Interviewer: The target is an N-acetylmuramoyl-L-alanine amidase from Bacillota, possibly just one domain of it: MSLANNSYIVEIKEAHIMWGEYHPSRHSHSRREIYGEGYIQIPSDVAYKFNIFNSNNPFGISARYYCTSYDSYYDGWLLAQGNQSNPIYAKQFAEEGNLKGIGDWYDYVGATAGDYVKVVFTPQNHIIIEHSIDRFSFHI

The starting design is an 84-residue minibinder: SYEDLSAAAQFEVLEARMKEALEEDTVSAEELEEVLQQLMEVLRRHKEERDAGEEAMTEEEQQAMLLRFAAKYQEMKRRLAERQ

The predicted pose of the binder on its target:
């Protein structure tokens, strides 16, 4: 399915940058697991509108998206991921097989909570991402 | 004609096709591929309706539609696997 000329902007929250560091149910103590893990949120209305299915969808539709960043730092494959309670739609993009991939990009661009990410879907169903401190200053 | 139908009506046609294949036990690998492709076209049609400002299925209605499709699709796959 082609999602040409679709895009969204999402505010970065602390959890998105520090994904593995603040999950109290992962270990018996409050020990943080991994620094530098991160993901890009997919708001529920965006997942619905753009038909972004999670990697465990019952149809076997690919949830892999080739991704590059405007700043040219990131180049890799993202997986649209859901949680166990939603059998169809995705809630986030994270690098396939590498939970630190997006976190490394956040470090490179100096992203902090309160900043923004814009996600653009190309006609080839690839995505382009850009970070900005200002919701209105994206190049893409 | 089929192309003039709303996305909701196109899904009803697809659902009837899957129901018939299950009731008549005529599931094949080609049928599985065709119904999935047909679903993707229904979803494209629905997005076009929404983008054009036409009344569209709500998010809940689309999710319910997809869950019904998934149940039948998984049953069709199960039957095909049993023939091996």
């Amino acid at each position: 399915m082609s999602l040409a000329n679709n895009s969204y902007i999402v505010e970065i929250k602390e959890a998105h940058i520090m994904w593995g560091e603040y999950h109290p149910s992962r270990h018996s103590h409050s020990r943080r697991e991994i620094y530098g893990e991160g993901y890009i949120q997919i708001p529920s209305d965006v997942a619905y509108k753009f038909n972004i299915f999670n990697s465990n969808n019952p149809f076997g539709i690919s949830a892999r998206y080739y991704c590059t960043s405007y700043d040219s730092y990131y180049d890799g494959w993202l997986l649209a991921q859901g949680n166990q309670s939603n059998p169809i739609y995705a809630k986030q993009f994270a690098e396939e097989g590498n939970l630190k991939g997006i976190g490394d990009w956040y470090d490179y661009v100096g992203a902090t909570a309160g900043d923004y990410v814009k996600v653009v879907f190309t006609p080839q169903n690839h995505i382009i991402i850009e970070h900005s401190i200002d919701r209105f200053s994206f190049h893409i | 004609s089929y192309e003039d139908l709303s996305a909701a009506a196109q899904f009803e046609v697809l659902e009837a096709r899957m129901k018939e294949a299950l009731e008549e036990d005529t599931v094949s690998a080609e049928e599985l591929e065709e119904v999935l492709q047909q679903l993707m076209e229904v979803l494209r049609r629905h997005k076009e309706e929404r983008d054009a400002g036409e009344e569209a299925m709500t998010e809940e209605e689309q999710q319910a539609m997809l869950l019904r499709f998934a149940a039948k699709y998984q049953e069709m796959k199960r039957r095909l696997a049993e023939r091996q």

Where do they meet?

Designer: The binder's second and third helices cover a largely aromatic and hydrophobic site: target Tyr48, Lys49 and Phe50 on a helix, and Asn51, Phe53, Pro58, Phe59, Ile61, Ile88 and Tyr89 in loops. All structures and binding effects here come from computation, not measurement.

Interviewer: Binder Leu43 rests on target Phe53, and binder Lys47 on target Phe50. Might the L43F, K47E variant bind more poorly?

Designer: Yes, poorer binding is expected, with no reliable pose. The larger ring may crowd the site, but the swaps' effects can't be separated.

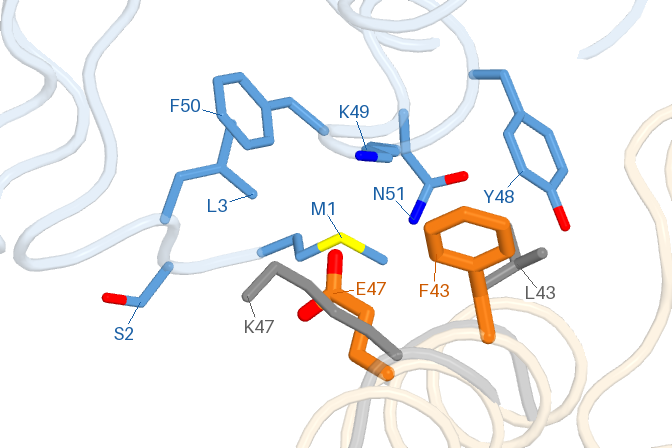
L43F and K47E overlaid on the earlier pose near target Lys49, Phe50 and Asn51, with old side chains gray, new ones orange and target residues blue. These views use one predicted model apiece and draw its polar contacts as dashes; the text goes by what most predictions agree on, which may be fewer bonds.

Interviewer: Binder Glu59 and Gln62 both lie against target Tyr48, and Gln62 hydrogen-bonds to target Asn51 and Tyr89. What would you expect from E59K with Q62R?

Designer: Weaker binding, likely. The placement becomes uncertain. Arginine may be unable to reproduce the amide's hydrogen bonds, though the lysine could also contribute.

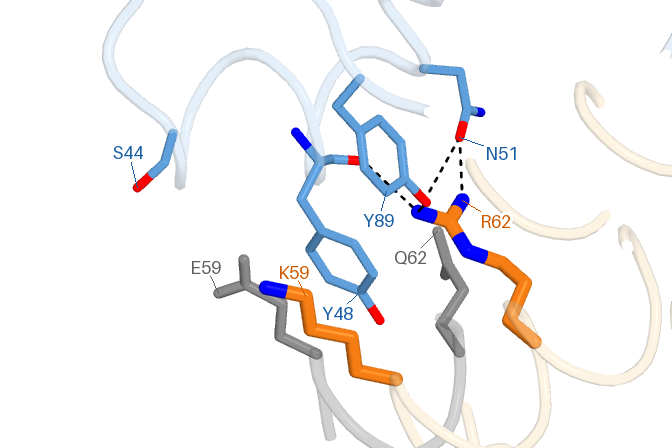
E59K and Q62R near target Tyr48, Asn51 and Tyr89.

Interviewer: Binder Ala70 sits against target Pro58 and Phe59. Is the interaction likely to be reinforced by A70K?

Designer: No, likely badly undermined, and no convincing pose emerges. A long, charged side chain probably can't fit where a methyl group does.

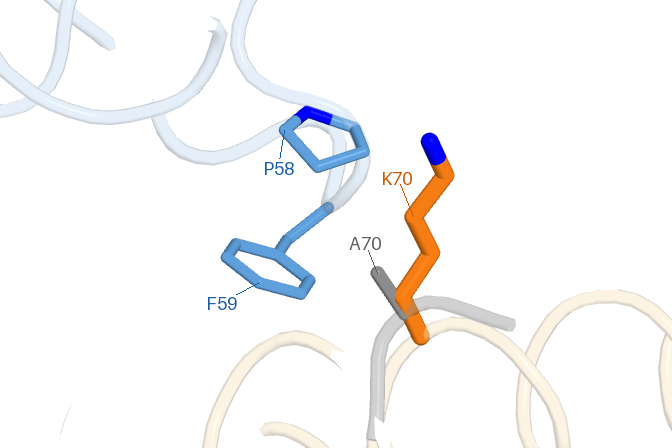
A70K beside target Pro58 and Phe59.

Interviewer: Binder Lys47 leans on target Phe50, and the backbone of binder Met57 hydrogen-bonds to target Tyr48. How does K47D with M57L change affinity?

Designer: Probably raises it, making this the best design so far. Leu57 keeps the backbone bond, while Asp47 only grazes target Lys49. Binder Leu36 and Gln74 gain packing on target Phe59 and Pro58, and binder Leu43 leaves target Phe53. These shifts don't reveal which swap helps.

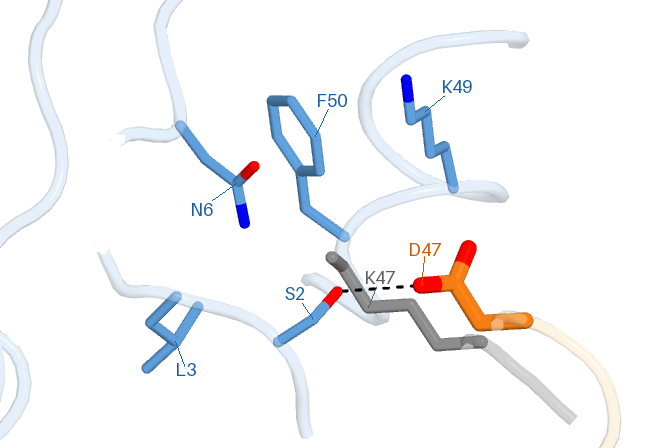
K47D near target Lys49 and Phe50.

Interviewer: Binder Met40 now touches target Phe53 and Ile61, while binder Arg50 packs against and hydrogen-bonds to target Tyr48. Is binding better after M40H and R50V, or not?

Designer: It's predicted to be far worse, with no dependable pose. Valine lacks arginine's reach and hydrogen bonding, and histidine is stiffer than methionine. Either could matter.

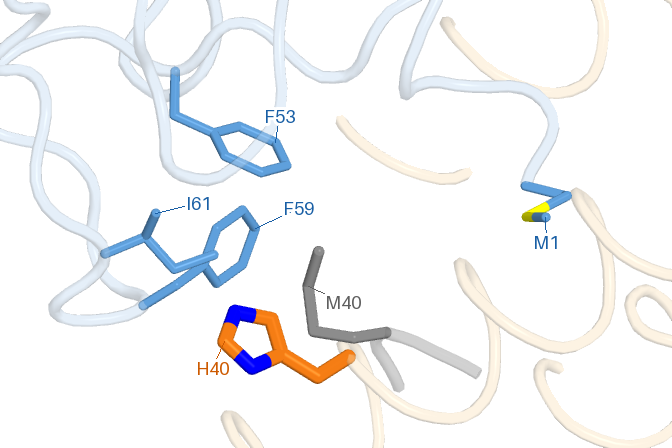
M40H near target Phe53, Phe59 and Ile61.

Interviewer: Binder Glu59 meets target Tyr48, and binder Phe69 meets target Phe59. Might the E59Q, F69L variant bind more poorly?

Designer: No, it should bind better, so both swaps carry forward. Gln59 adds contact with target Asp45, and Leu69 stays on target Phe59. Binder Leu43 regains target Phe53 as binder Met40 loses it. Removing a negative charge beside an aspartate plausibly helps, though neither swap is isolated.

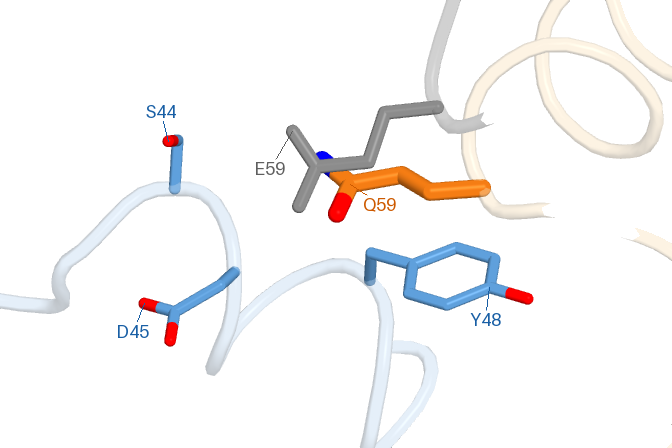
E59Q beside target Asp45 and Tyr48.

Interviewer: Binder Arg50 now lies along target Lys49 and bonds to its backbone, and binder Leu69 touches target Phe59. What would you expect from R50Q with L69F?

Designer: Roughly unchanged binding is predicted, so neither is kept. Gln50 hardly reaches target Lys49, but binder Asp47 forms a salt bridge with that lysine, perhaps compensating. Phe69 covers target Phe59, as leucine does.

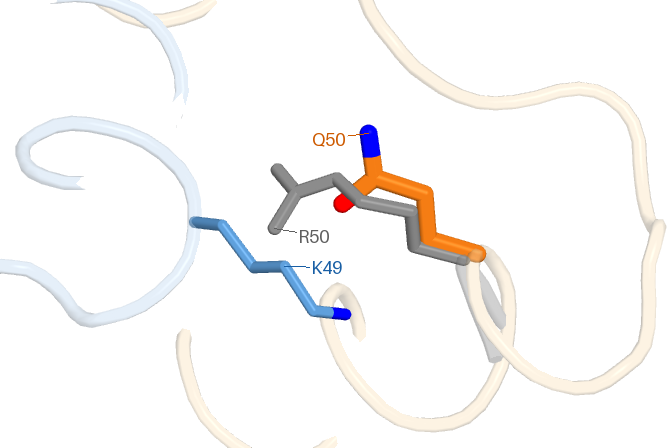
R50Q beside target Lys49, with the old binder overlaid on the new pose.

Interviewer: Binder Tyr73 also rests on target Phe59. Is the interaction likely to be reinforced by Y73F?

Designer: No, likely left as is, and tyrosine stays. Phenylalanine keeps that contact, suggesting the hydroxyl contributes little.

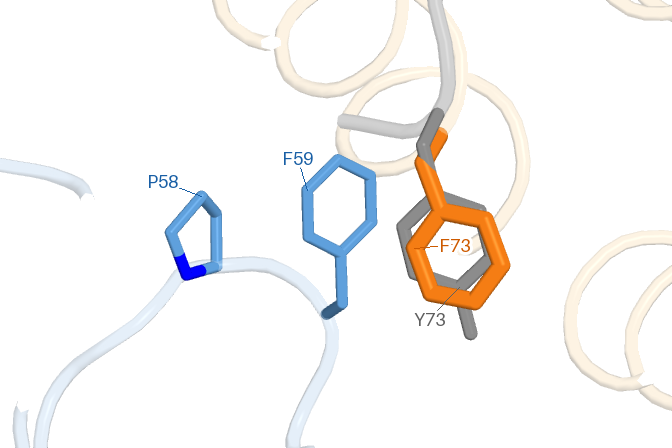
Y73F near target Pro58 and Phe59.

Interviewer: Binder Met40 touches target Ile61, while binder Asp51 has no steady partner. How does M40Q with D51N change affinity?

Designer: Probably raises it, and this becomes the best design so far. Gln40 stays against target Ile61, and the binder's Asn51 just brushes target Asn5. Such small contact changes don't explain the gain.

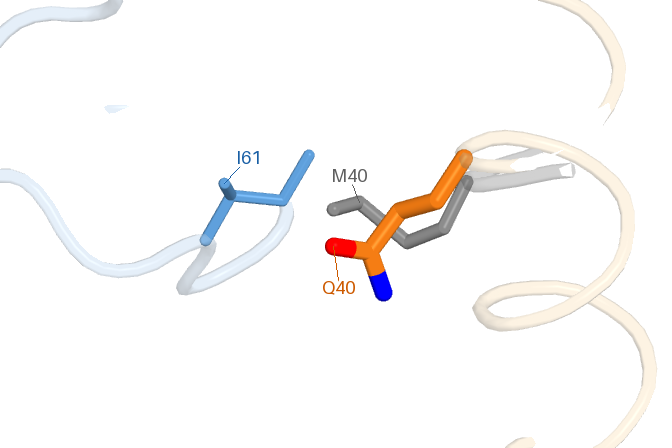
M40Q beside target Ile61.

Interviewer: Glu24, on the binder's first helix, makes no lasting target contact. Is binding better after E24R, or not?

Designer: Not better; it's predicted to be unchanged, so glutamate stays. Arginine finds no partner either, presumably being too far away.

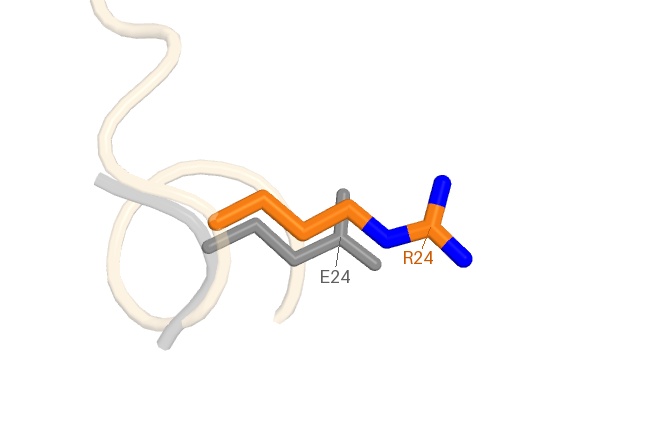
E24R, with no target residue close enough to draw.

Interviewer: Binder Leu66 nestles among target Phe53, Phe59 and Ile88, and binder Leu67 also touches that isoleucine. Might the L66N, L67R variant bind more poorly?

Designer: Yes, much poorer binding is expected, with no trustworthy pose. The pair probably gives up well-fitted hydrophobic packing and puts polar groups against a greasy patch.

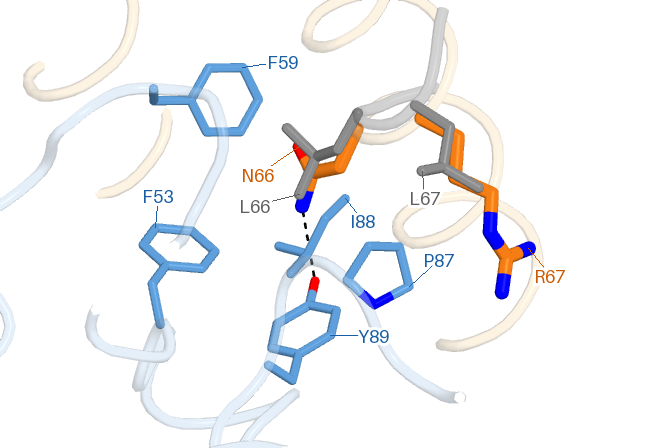
L66N and L67R near target Phe53, Phe59 and Ile88.

Interviewer: Binder Gln63 lies against target Tyr89. What would you expect from Q63E?

Designer: Roughly unchanged binding, probably, so it isn't adopted. The similarly shaped glutamate makes the same contact, and its charge seems tolerated.

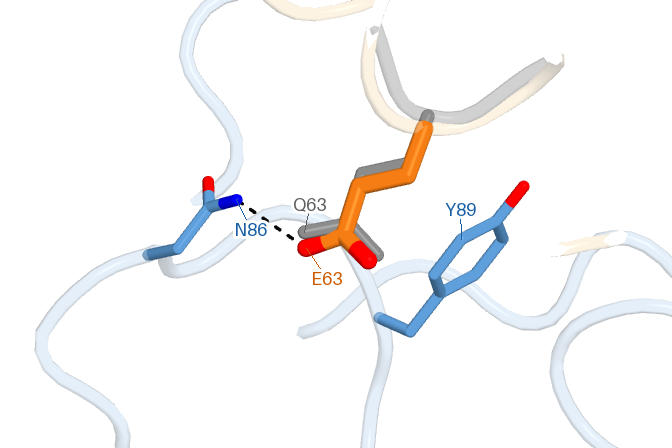
Q63E near target Asn86 and Tyr89.

Interviewer: Binder Thr58, in a loop, skims target Tyr48, and binder Tyr73 covers target Phe59. Is the interaction likely to be reinforced by T58V with Y73N?

Designer: No, likely severely undermined, and the pose becomes uncertain. Since phenylalanine is tolerated at 73, losing the ring is a plausible cause, though valine might also disturb the loop.

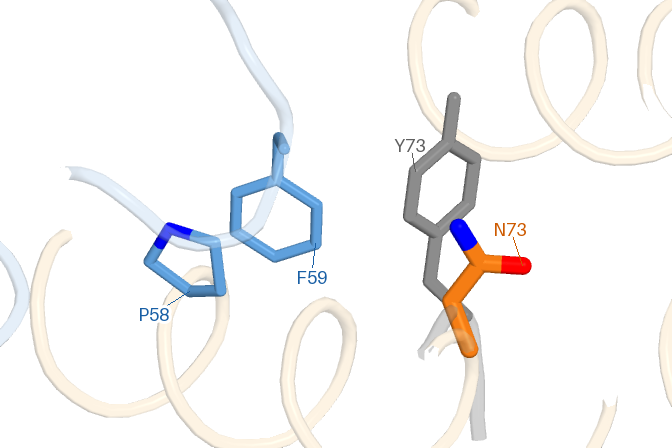
Y73N overlaid on the earlier pose, near target Pro58 and Phe59.

Interviewer: Binder Gln40 touches target Ile61. How does Q40F change affinity?

Designer: Probably lowers it. Phe40 still meets that isoleucine, and binder Glu55 gains a hydrogen bond to target Tyr48, so the contacts don't account for the drop. With the earlier histidine, it hints that flexible chains suit this position better than rings.

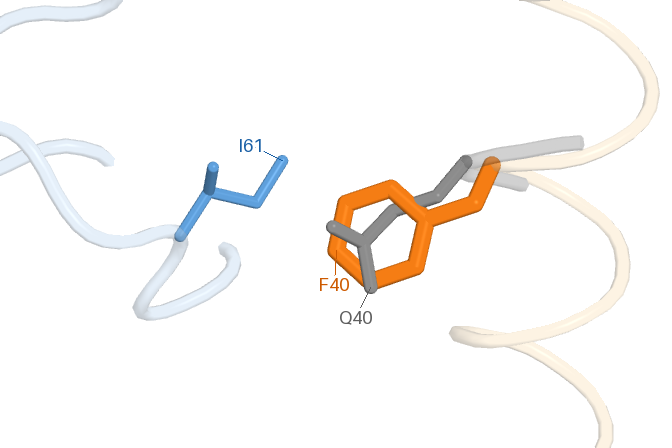
Q40F beside target Ile61.

Interviewer: Binder His46 grazes target Tyr48, and binder Tyr73 sits on target Phe59. Is binding better after H46V with Y73F, or not?

Designer: It's predicted to be worse. Val46 skims target Asn51 and Phe73 keeps its partner, but binder Gln40 loses target Ile61. Y73F alone looks neutral in an earlier design, so suspicion falls on valine, whose branching suits helices poorly.

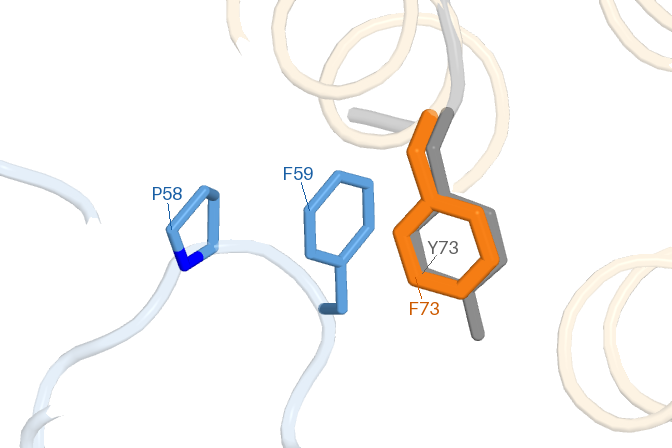
Y73F beside target Pro58 and Phe59.

Interviewer: Back to binder Leu66, on target Phe53, Phe59 and Ile88, and binder Leu67, on Ile88 alone. Might the L66F, L67V variant bind more poorly?

Designer: Yes, far poorer binding is expected, despite new hydrogen bonds elsewhere. Phe66 keeps both target phenylalanines but loses Ile88, which Val67 scarcely reaches. Binder Gln40 also leaves target Ile61. Shape seems to matter here as well as hydrophobicity.

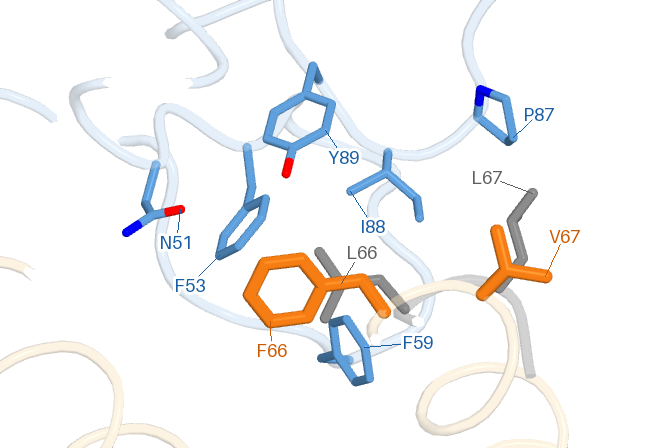
L66F and L67V near target Phe53, Phe59 and Ile88.

Interviewer: Binder Ala70 still abuts target Pro58 and Phe59. What would you expect from A70F?

Designer: Much weaker binding, likely. The ring keeps both contacts and adds target Ile88, but binder Gln74 loses its hydrogen bond to the backbone of target Pro58. As with lysine, bulk probably prevents the helix from seating closely.

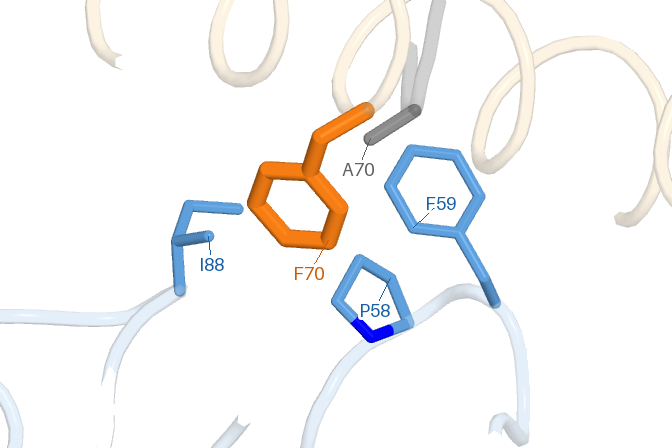
A70F among target Pro58, Phe59 and Ile88.

Interviewer: Binder Asp47 only brushes target Lys49 and Asn51. Is the interaction likely to be reinforced by D47K?

Designer: Yes, likely reinforced, and the swap is kept. Lys47 again lies on target Phe50, probably through its long hydrocarbon stem, and binder Leu43 gains a backbone hydrogen bond to target Asn51. This suggests M57L drove the earlier paired gain, although the background has changed.

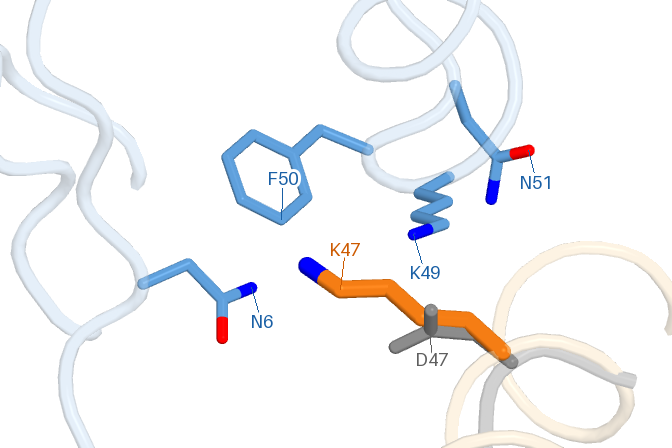
D47K near target Lys49, Phe50 and Asn51.

Interviewer: Which design is best overall?

Designer: That one, carrying M40Q, D51N, M57L, E59Q and F69L. It has a confidently modelled interface and is predicted to bind far better than the start: SYEDLSAAAQFEVLEARMKEALEEDTVSAEELEEVLQQLQEVLRRHKEERNAGEEALTQEEQQAMLLRLAAKYQEMKRRLAERQ

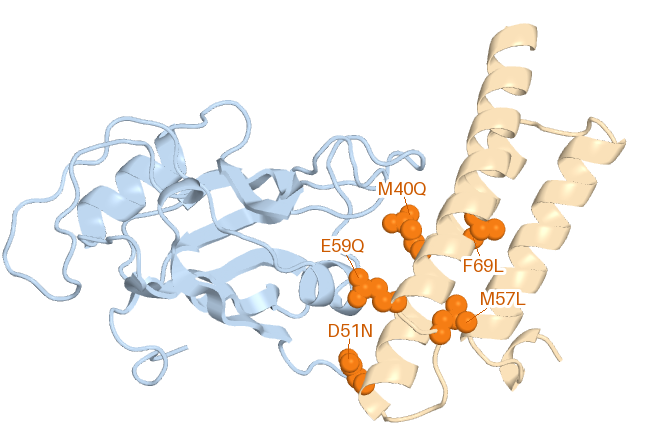
The final complex, with the target pale blue, the binder pale orange and side chains that differ from the start as orange spheres.

Interviewer: What does this target want from a binder?

Designer: The predictions favor a close hydrophobic fit around target Phe53, Pro58, Phe59 and Ile88. On the binder, that means leucines at 43, 66 and 67, a small alanine at 70, leucine or phenylalanine at 69, and an aromatic ring at 73.

Around that core, they favor binder Lys47 on target Phe50, a flexible Gln40 on target Ile61, and a neutral Gln59 by target Asp45 and Tyr48. The modelled hydrogen bonds come from binder Gln62 to target Asn51 and Tyr89, binder Gln74 to target Pro58, binder Arg50 to target Lys49, and the backbone of binder Leu57 to target Tyr48.

The clearest things to avoid are bulk at binder position 70 and phenylalanine at 40. Paired swaps also argue against replacing the leucines at 66 and 67, removing the ring at 73, or putting positive charges at both 59 and 62.